Student: What is the target, and where does the binder sit?

Tutor: It is a beta-lactamase-inhibitor-like PepSY-like domain-containing protein. A nanobody meets it along a strand, a short helix and nearby loops. All structures and binding outcomes here are computed, not measured.

Student: I number each chain sequentially, and substitutions are always the nanobody's.

Target: MKKIILSAAFLAFAGMTAVNASEVKSPVAITVKQDSTTKTPVELKDLPEAVKTTLQSEPVKAWTPTAASLVTNADKTQYYEIEVKKDAETAAIKIGVDGKIIQ

Starting nanobody: QVQLQESGGGLVQAGGSLRLSCAASGNTFNIDAMGWYRQAPGKEREFVASIVNDRSTDYADSVKGRFTISRDNAKNTVYLQMNSLKPEDTAVYYCAVRARDPRNPGILYFYWGQGTQVTVSS

The predicted pose of the binder on its target:
């Protein structure tokens, strides 16, 4: 059960208002963890409508999207990583396939 | 994760003043911006004021000259001093925080408070 960040208010209200997990590894064994996280470039026009809506809502709408990638984690959960720009500042925002900003 | 606790809202007559506070707790080390938004009944949430890195402030045109945002980094607390209040300022005021991922600072996170009611009577 994870904290639901009431982060993206969209149009009217903070209805607002995660996936994670790293397994603790044994210190006495060398464990090679195969990286199965993938990132695939996605054109901005191909983003889901829920993600596009979040990009047009406070507080994200102050930023201009410049690129996007679909990230698929080892457990098959997915999110979009959106590169953004505001004035001279660049950054990235993680947005779930349902349009919720990931914390 | 960041948790936000707002206080200072209430009922005040037009021309009066209120001071809102919002204390941040949790993983607050990487907070780089704090601010205020408001939402009046039947309207969309709108920007009010922000402060970035304790130096760069920004205000909505409707509040310039009347509202002042400030920040106490030792307390991870942002304040909104609201003077010369008008009935049009009546709204729920939400604290907002922007933080950066500690391992990948290019990644932004956004957090909201639960809101505090400000009512300005004429």
């Amino acid at each position: 059960m994870k904290k639901i960040i009431l982060s993206a208010a969209f149009l009217a209200f903070a209805g607002m208002t995660a996936v994670n997990a790293s397994e603790v590894k044994s210190p006495v064994a060398i464990t090679v963890k195969q990286d199965s996280t993938t990132k695939t470039p996605v054109e901005l026009k191909d983003l889901p409508e829920a993600v596009k809506t979040t990009l047009q809502s406070e507080p994200v709408k102050a930023w201009t999207p410049t690129a996007a990638s679909l990230v698929t984690n080892a457990d098959k959960t997915q999110y979009y990583e959106i590169e953004v720009k505001k004035d001279a500042e660049t950054a990235a925002i993680k947005i779930g396939v349902d349009g919720k900003i990931i914390q | 994760q960041v948790q936000l606790q707002e206080s200072g809202g209430g009922l005040v007559q037009a021309g009066g003043s209120l001071r809102l506070s919002c204390a941040a707790s949790g993983n607050t080390f990487n907070i780089d911006a704090m601010g205020w938004y408001r939402q009046a009944p039947g309207k969309e949430r709108e920007f009010v004021a922000s402060i970035v890195n304790d130096r760069s402030t920004d205000y909505a045109d409707s509040v310039k000259g009347r509202f002042t945002i400030s920040r106490d980094n030792a307390k991870n607390t942002v304040y909104l001093q609201m003077n010369s209040l008008k009935p049009e300022d009546t709204a729920v005021y939400y604290c907002a925080v922007r933080a950066r991922d500690p391992r990948n600072p290019g990644i932004l996170y956004f957090y909201w408070g639960q809101g505090t009611q400000v009512t300005v009577s004429s």

In CDR3, I107 rests on target K94, while L108 touches target W63 and A91 and pairs backbones with A92. What happens to binding with I107→L + L108→Y?

Tutor: It likely falls sharply. In a different pose, L107 meets target W63 and I93, while Y108 keeps only the backbone bond. Tyrosine may fit poorly there.

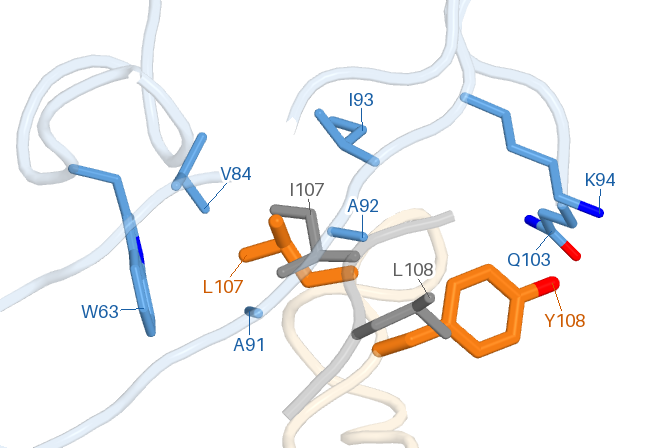
I107→L + L108→Y near target W63, A92 and I93, with the old binder overlaid on the new pose: old side chains gray, new orange, target blue. Throughout, dashed lines are the polar contacts of just the one model drawn; some don't hold up in repeat predictions, and the text doesn't count them.

Student: Y109 touches target I102 and Q103. F110 contacts target P59, I93 and I101, and its backbone bonds to Q103. Is binding lower or higher after Y109→R + F110→H?

Tutor: Neither; it is predicted to be about the same. The pose changes, with R109 touching target W63 and salt-bridging E89, and H110 bonding to target T90. Polar contacts may offset the lost packing. We keep the start.

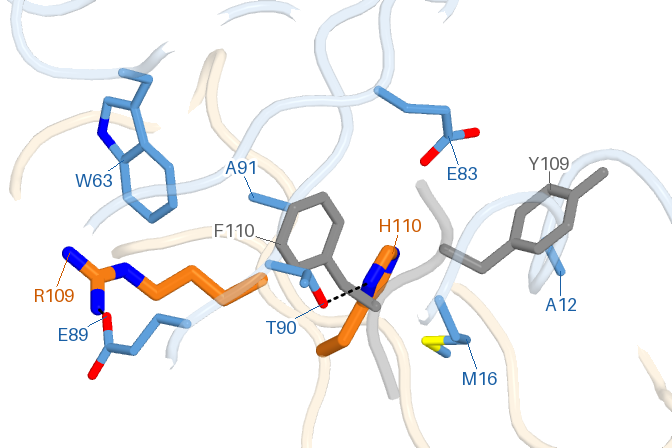
Y109→R + F110→H near target W63, E89 and T90.

Student: CDR1's D32 lies near like-charged target E89, and G106 pairs backbones with target A92. Does D32→N + G106→A + L108→Y + F110→Y enhance binding?

Tutor: No, predicted binding drops steeply. No reliable pose emerges, so the cause is unclear.

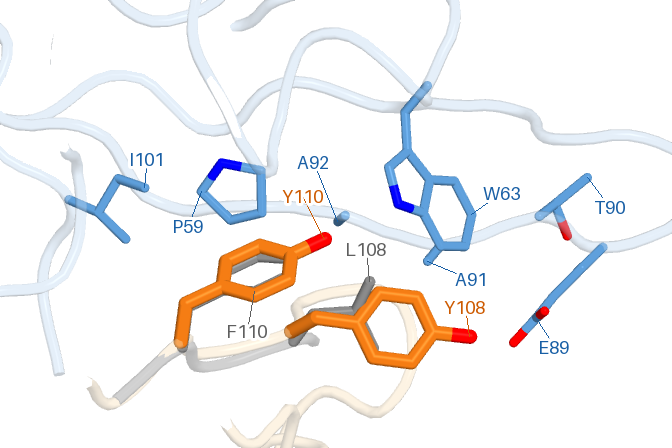
L108→Y + F110→Y overlaid on the earlier pose, near target P59, W63 and A92.

Student: Y111 leans on target Q103, as Y109 does. What would you anticipate from I107→W + Y109→N + F110→H + Y111→N?

Tutor: A large predicted decline, with no dependable placement. Replacing three aromatic residues with more polar ones may sacrifice too much packing.

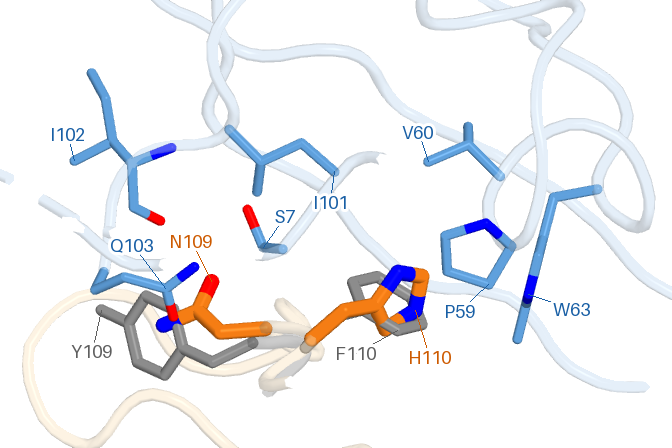
Y109→N + F110→H overlaid on the earlier pose, near target P59, I101 and Q103.

Student: CDR2's D54 has no steady contact, and Y109 lies against target I102 and Q103. After D54→R + Y109→Q, how well does it bind?

Tutor: Probably better, making this the running best. The pose shifts, Q109 retains target Q103, and binder L108 gains target I93. That nonpolar packing may help, though R54, still without a steady partner, could also contribute.

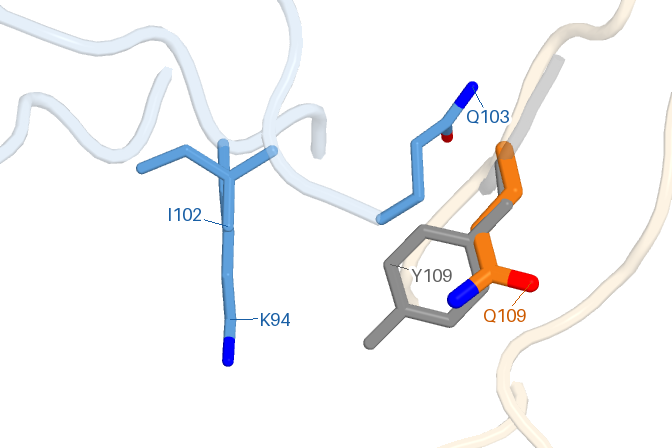
Y109→Q near target K94, I102 and Q103.

Student: R100 salt-bridges target E89, I107 now touches target A92 and K94, and L108 and F110 cover nonpolar surface. Is R100→S + I107→T + L108→I + F110→Y beneficial, detrimental or neutral?

Tutor: Strongly detrimental in the prediction, with no trustworthy pose. Serine cannot form that salt bridge, but any of these substitutions could be responsible.

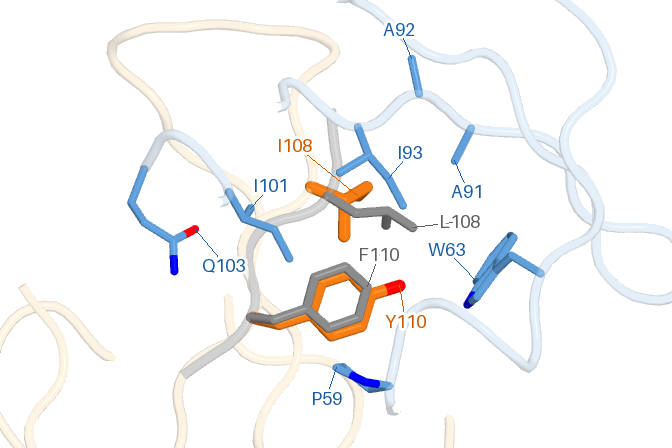
L108→I + F110→Y overlaid on the earlier pose, near target P59, W63 and I93.

Student: L108 sits against target W63, A91 and I93, and Y111 against target Q103. What happens with L108→D + Y111→T?

Tutor: Binding likely drops greatly, and the pose is uncertain. Burying a charge against that nonpolar patch would plausibly be costly.

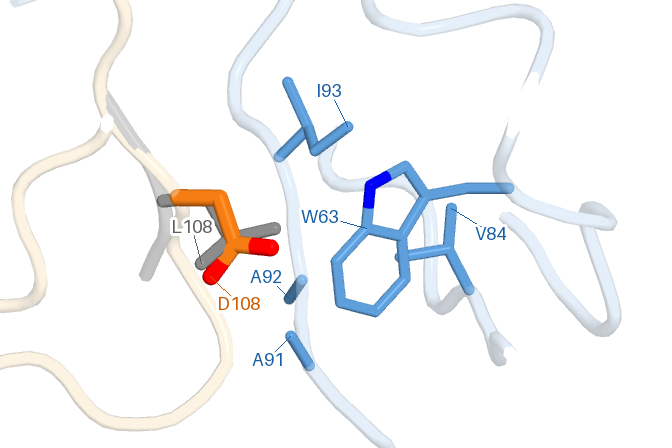
L108→D overlaid on the earlier pose, near target W63, A91 and I93.

Student: CDR2's V52 and D58 lack steady contacts. R98 touches target W63 and salt-bridges E89, but lies near positive K86. Q109 touches target Q103. Is binding lower or higher after V52→S + D58→N + R98→F + Q109→V?

Tutor: Higher, as predicted, so this becomes the running best. In a shifted pose, F98 covers target P59 and V60, and binder N58 hydrogen-bonds to target E58. Binder D32 gains a salt bridge to target K86 and a hydrogen bond to W63. V109 keeps target Q103, while S52 has no steady partner. Better matching of charges and nonpolar surfaces probably helps.

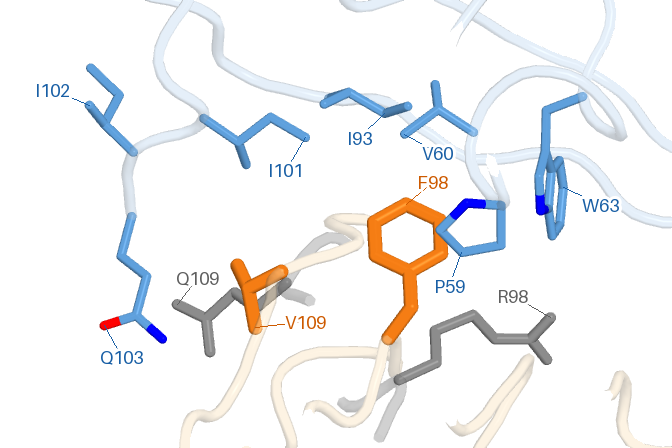
R98→F + Q109→V near target P59, V60 and Q103.

Student: F110 now rests on target P59 and I101, and Y111 grazes target Q103. Does F110→L + Y111→L enhance binding?

Tutor: No, predicted binding is essentially unaltered, and the running best stays. Both leucines keep those contacts, suggesting that rings are dispensable here.

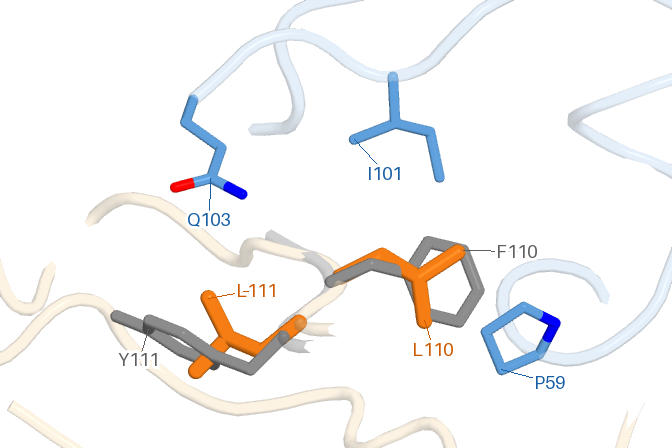
F110→L + Y111→L near target P59, I101 and Q103, with the old binder overlaid on the new pose.

Student: F98 covers target P59 and V60, and L108 the patch around target W63. What would you anticipate from F98→L + L108→F?

Tutor: A steep predicted decline, without a credible pose. Both residues remain hydrophobic, so shape may matter at one or both positions.

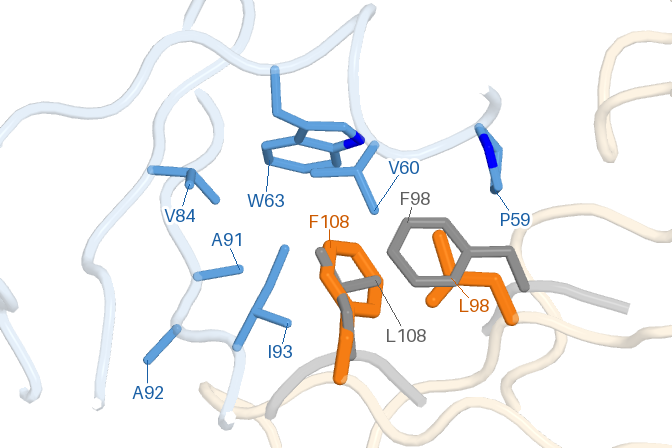
F98→L + L108→F near target P59, V60, W63 and I93.

Student: D32 engages target W63 and K86, and its neighbor A33 touches target P59. How well does D32→H + A33→V bind?

Tutor: Probably less well. V33 keeps its contact and H32 still lies against target W63, but the hydrogen bond and salt bridge vanish, which likely explains the loss.

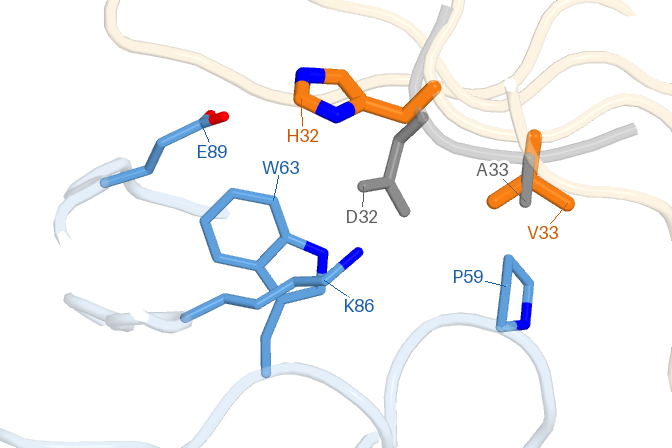
D32→H + A33→V near target P59, W63 and K86.

Student: D32 and A33 hold those same original contacts, F98 covers the target helix, and Y111 skims target Q103. Which label suits D32→S + A33→M + F98→Y + Y111→F?

Tutor: Detrimental, by a wide predicted margin. S32 has no steady contact, M33 only brushes target K86, and Y98 moves to target W63. F111 still skims target Q103. Losing both the salt bridge and these helix contacts probably hurts.

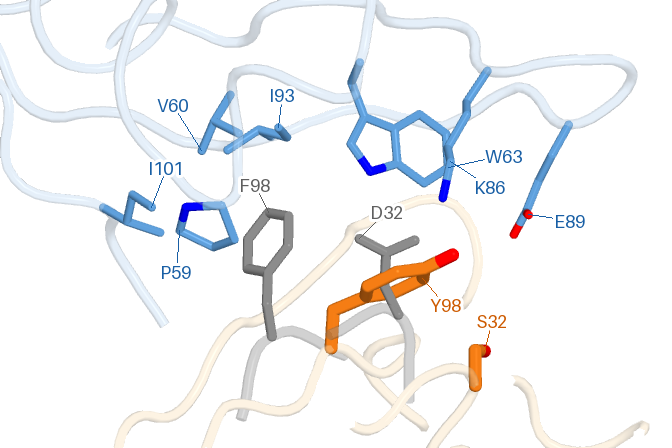
D32→S + F98→Y near target P59, W63 and K86.

Student: G106 pairs backbones with target A92, and F110 touches target P59 and I101. What happens with G106→F + F110→W?

Tutor: Binding likely goes down. Those contacts all survive, so they do not explain the decline.

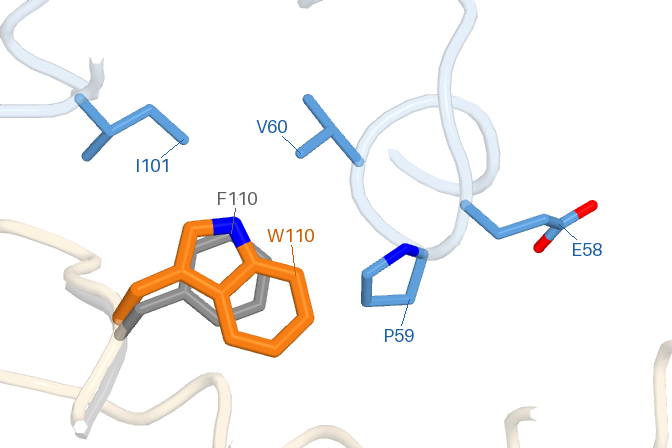
F110→W near target P59, V60 and I101.

Student: CDR2's S50 grazes target E58, and L108 contacts target W63, A91 and I93. Is binding lower or higher after S50→G + L108→F?

Tutor: Much lower, in the prediction. G50 loses its slight contact, while F108 keeps all of leucine's partners. The ring might fit awkwardly, but the contacts leave this unexplained.

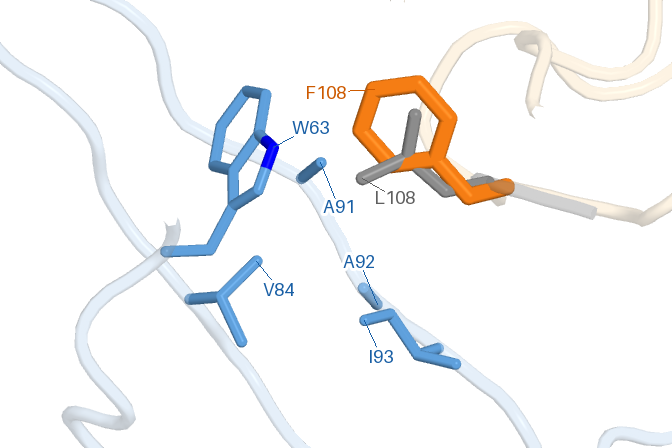
L108→F near target W63, A91 and I93.

Student: N58 bonds to target E58, and F98 lies on target P59 and V60. Does N58→D + F98→R enhance binding?

Tutor: No, it greatly reduces predicted binding. The pose shifts, D58 disengages, R98 returns near target K86, and binder D32 loses target W63 and K86. Like charges may repel at both positions. This reversal shows that the pair matters, without separating their effects.

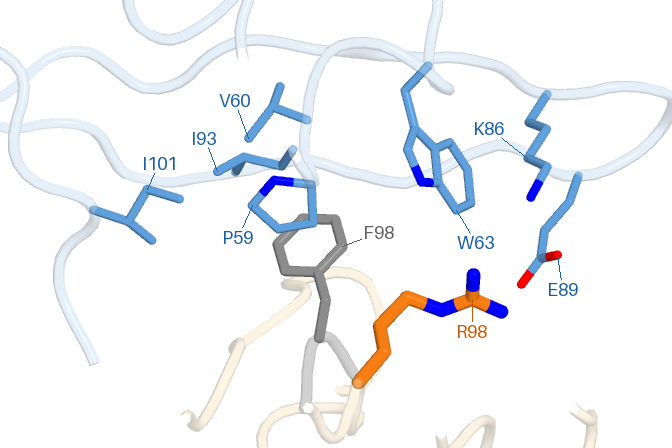
F98→R near target P59, W63 and K86.

Student: S50 and N58 meet target E58, R54 brushes target D87, and L108 adjoins target W63. What would you anticipate from S50→Y + R54→H + N58→Y + L108→W?

Tutor: A large predicted decline, with no settled pose. The added bulk may crowd the interface.

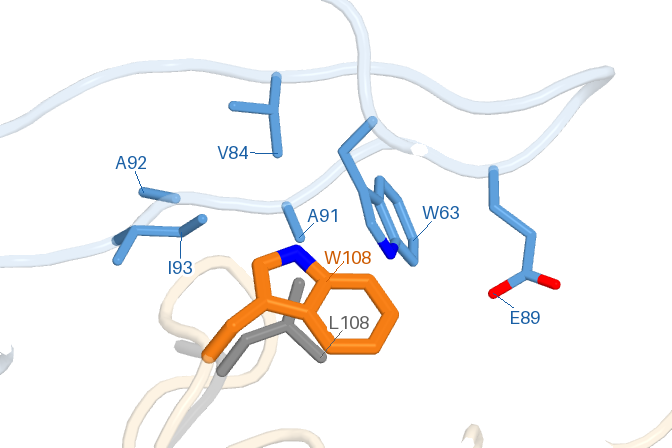
L108→W overlaid on the earlier pose, near target W63, A91 and I93.

Student: D32 pairs with target K86, while I107, L108 and V109 touch target K94, W63 and Q103, respectively. After D32→W + I107→M + L108→S + V109→F, how well does it bind?

Tutor: Probably far less well, and its placement is unresolved. Removing the acid and the leucine may strip away both charge pairing and nonpolar packing.

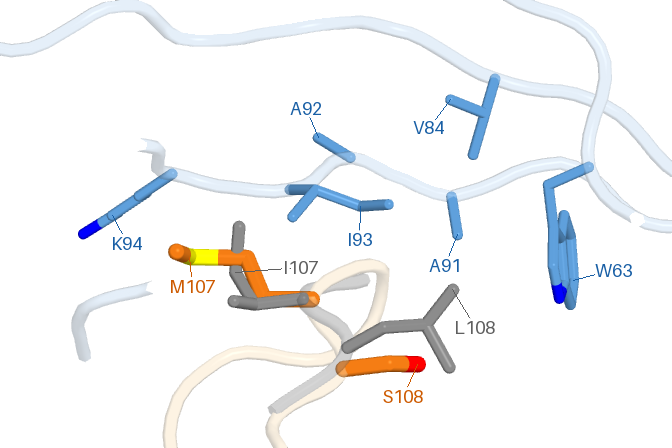
I107→M + L108→S overlaid on the earlier pose, near target W63, I93 and K94.

Student: Which design is best overall?

Tutor: The one carrying V52→S + D54→R + D58→N + R98→F + Y109→V relative to the start. It is predicted to bind far better, with a confidently modelled interface.

Final nanobody: QVQLQESGGGLVQAGGSLRLSCAASGNTFNIDAMGWYRQAPGKEREFVASISNRRSTNYADSVKGRFTISRDNAKNTVYLQMNSLKPEDTAVYYCAVFARDPRNPGILVFYWGQGTQVTVSS

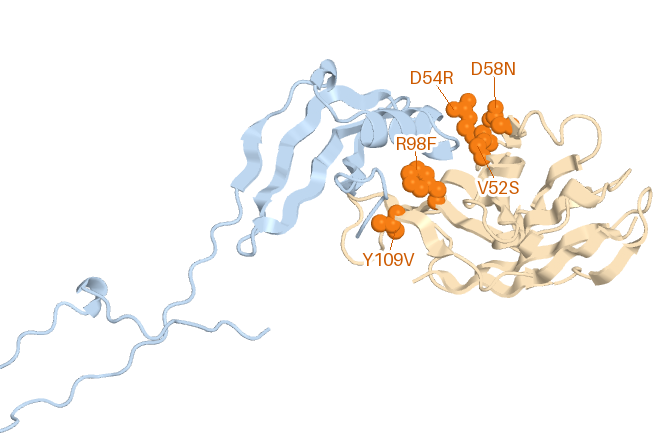
The final complex, with the target pale blue, the binder pale orange and the changed side chains as orange spheres.

Student: So what does this target want?

Tutor: The predictions favor a CDR3 whose G106 and L108 pair backbones with target A92, with leucine's side chain against target W63, A91 and I93. Every design replacing that leucine fares far worse, though each carries other substitutions too.

They also favor phenylalanine at binder 98 over target P59 and V60, and phenylalanine or leucine at binder 110 against target P59 and I101. Around that core, binder D32 pairs with target K86, binder R100 with target E89, and neutral binder N58 with target E58. Binder positions 109 and 111 seem more tolerant.

They disfavor losing the acid at 32, restoring like charges at 58 and 98 together, and adding bulk at 106 and 110 together.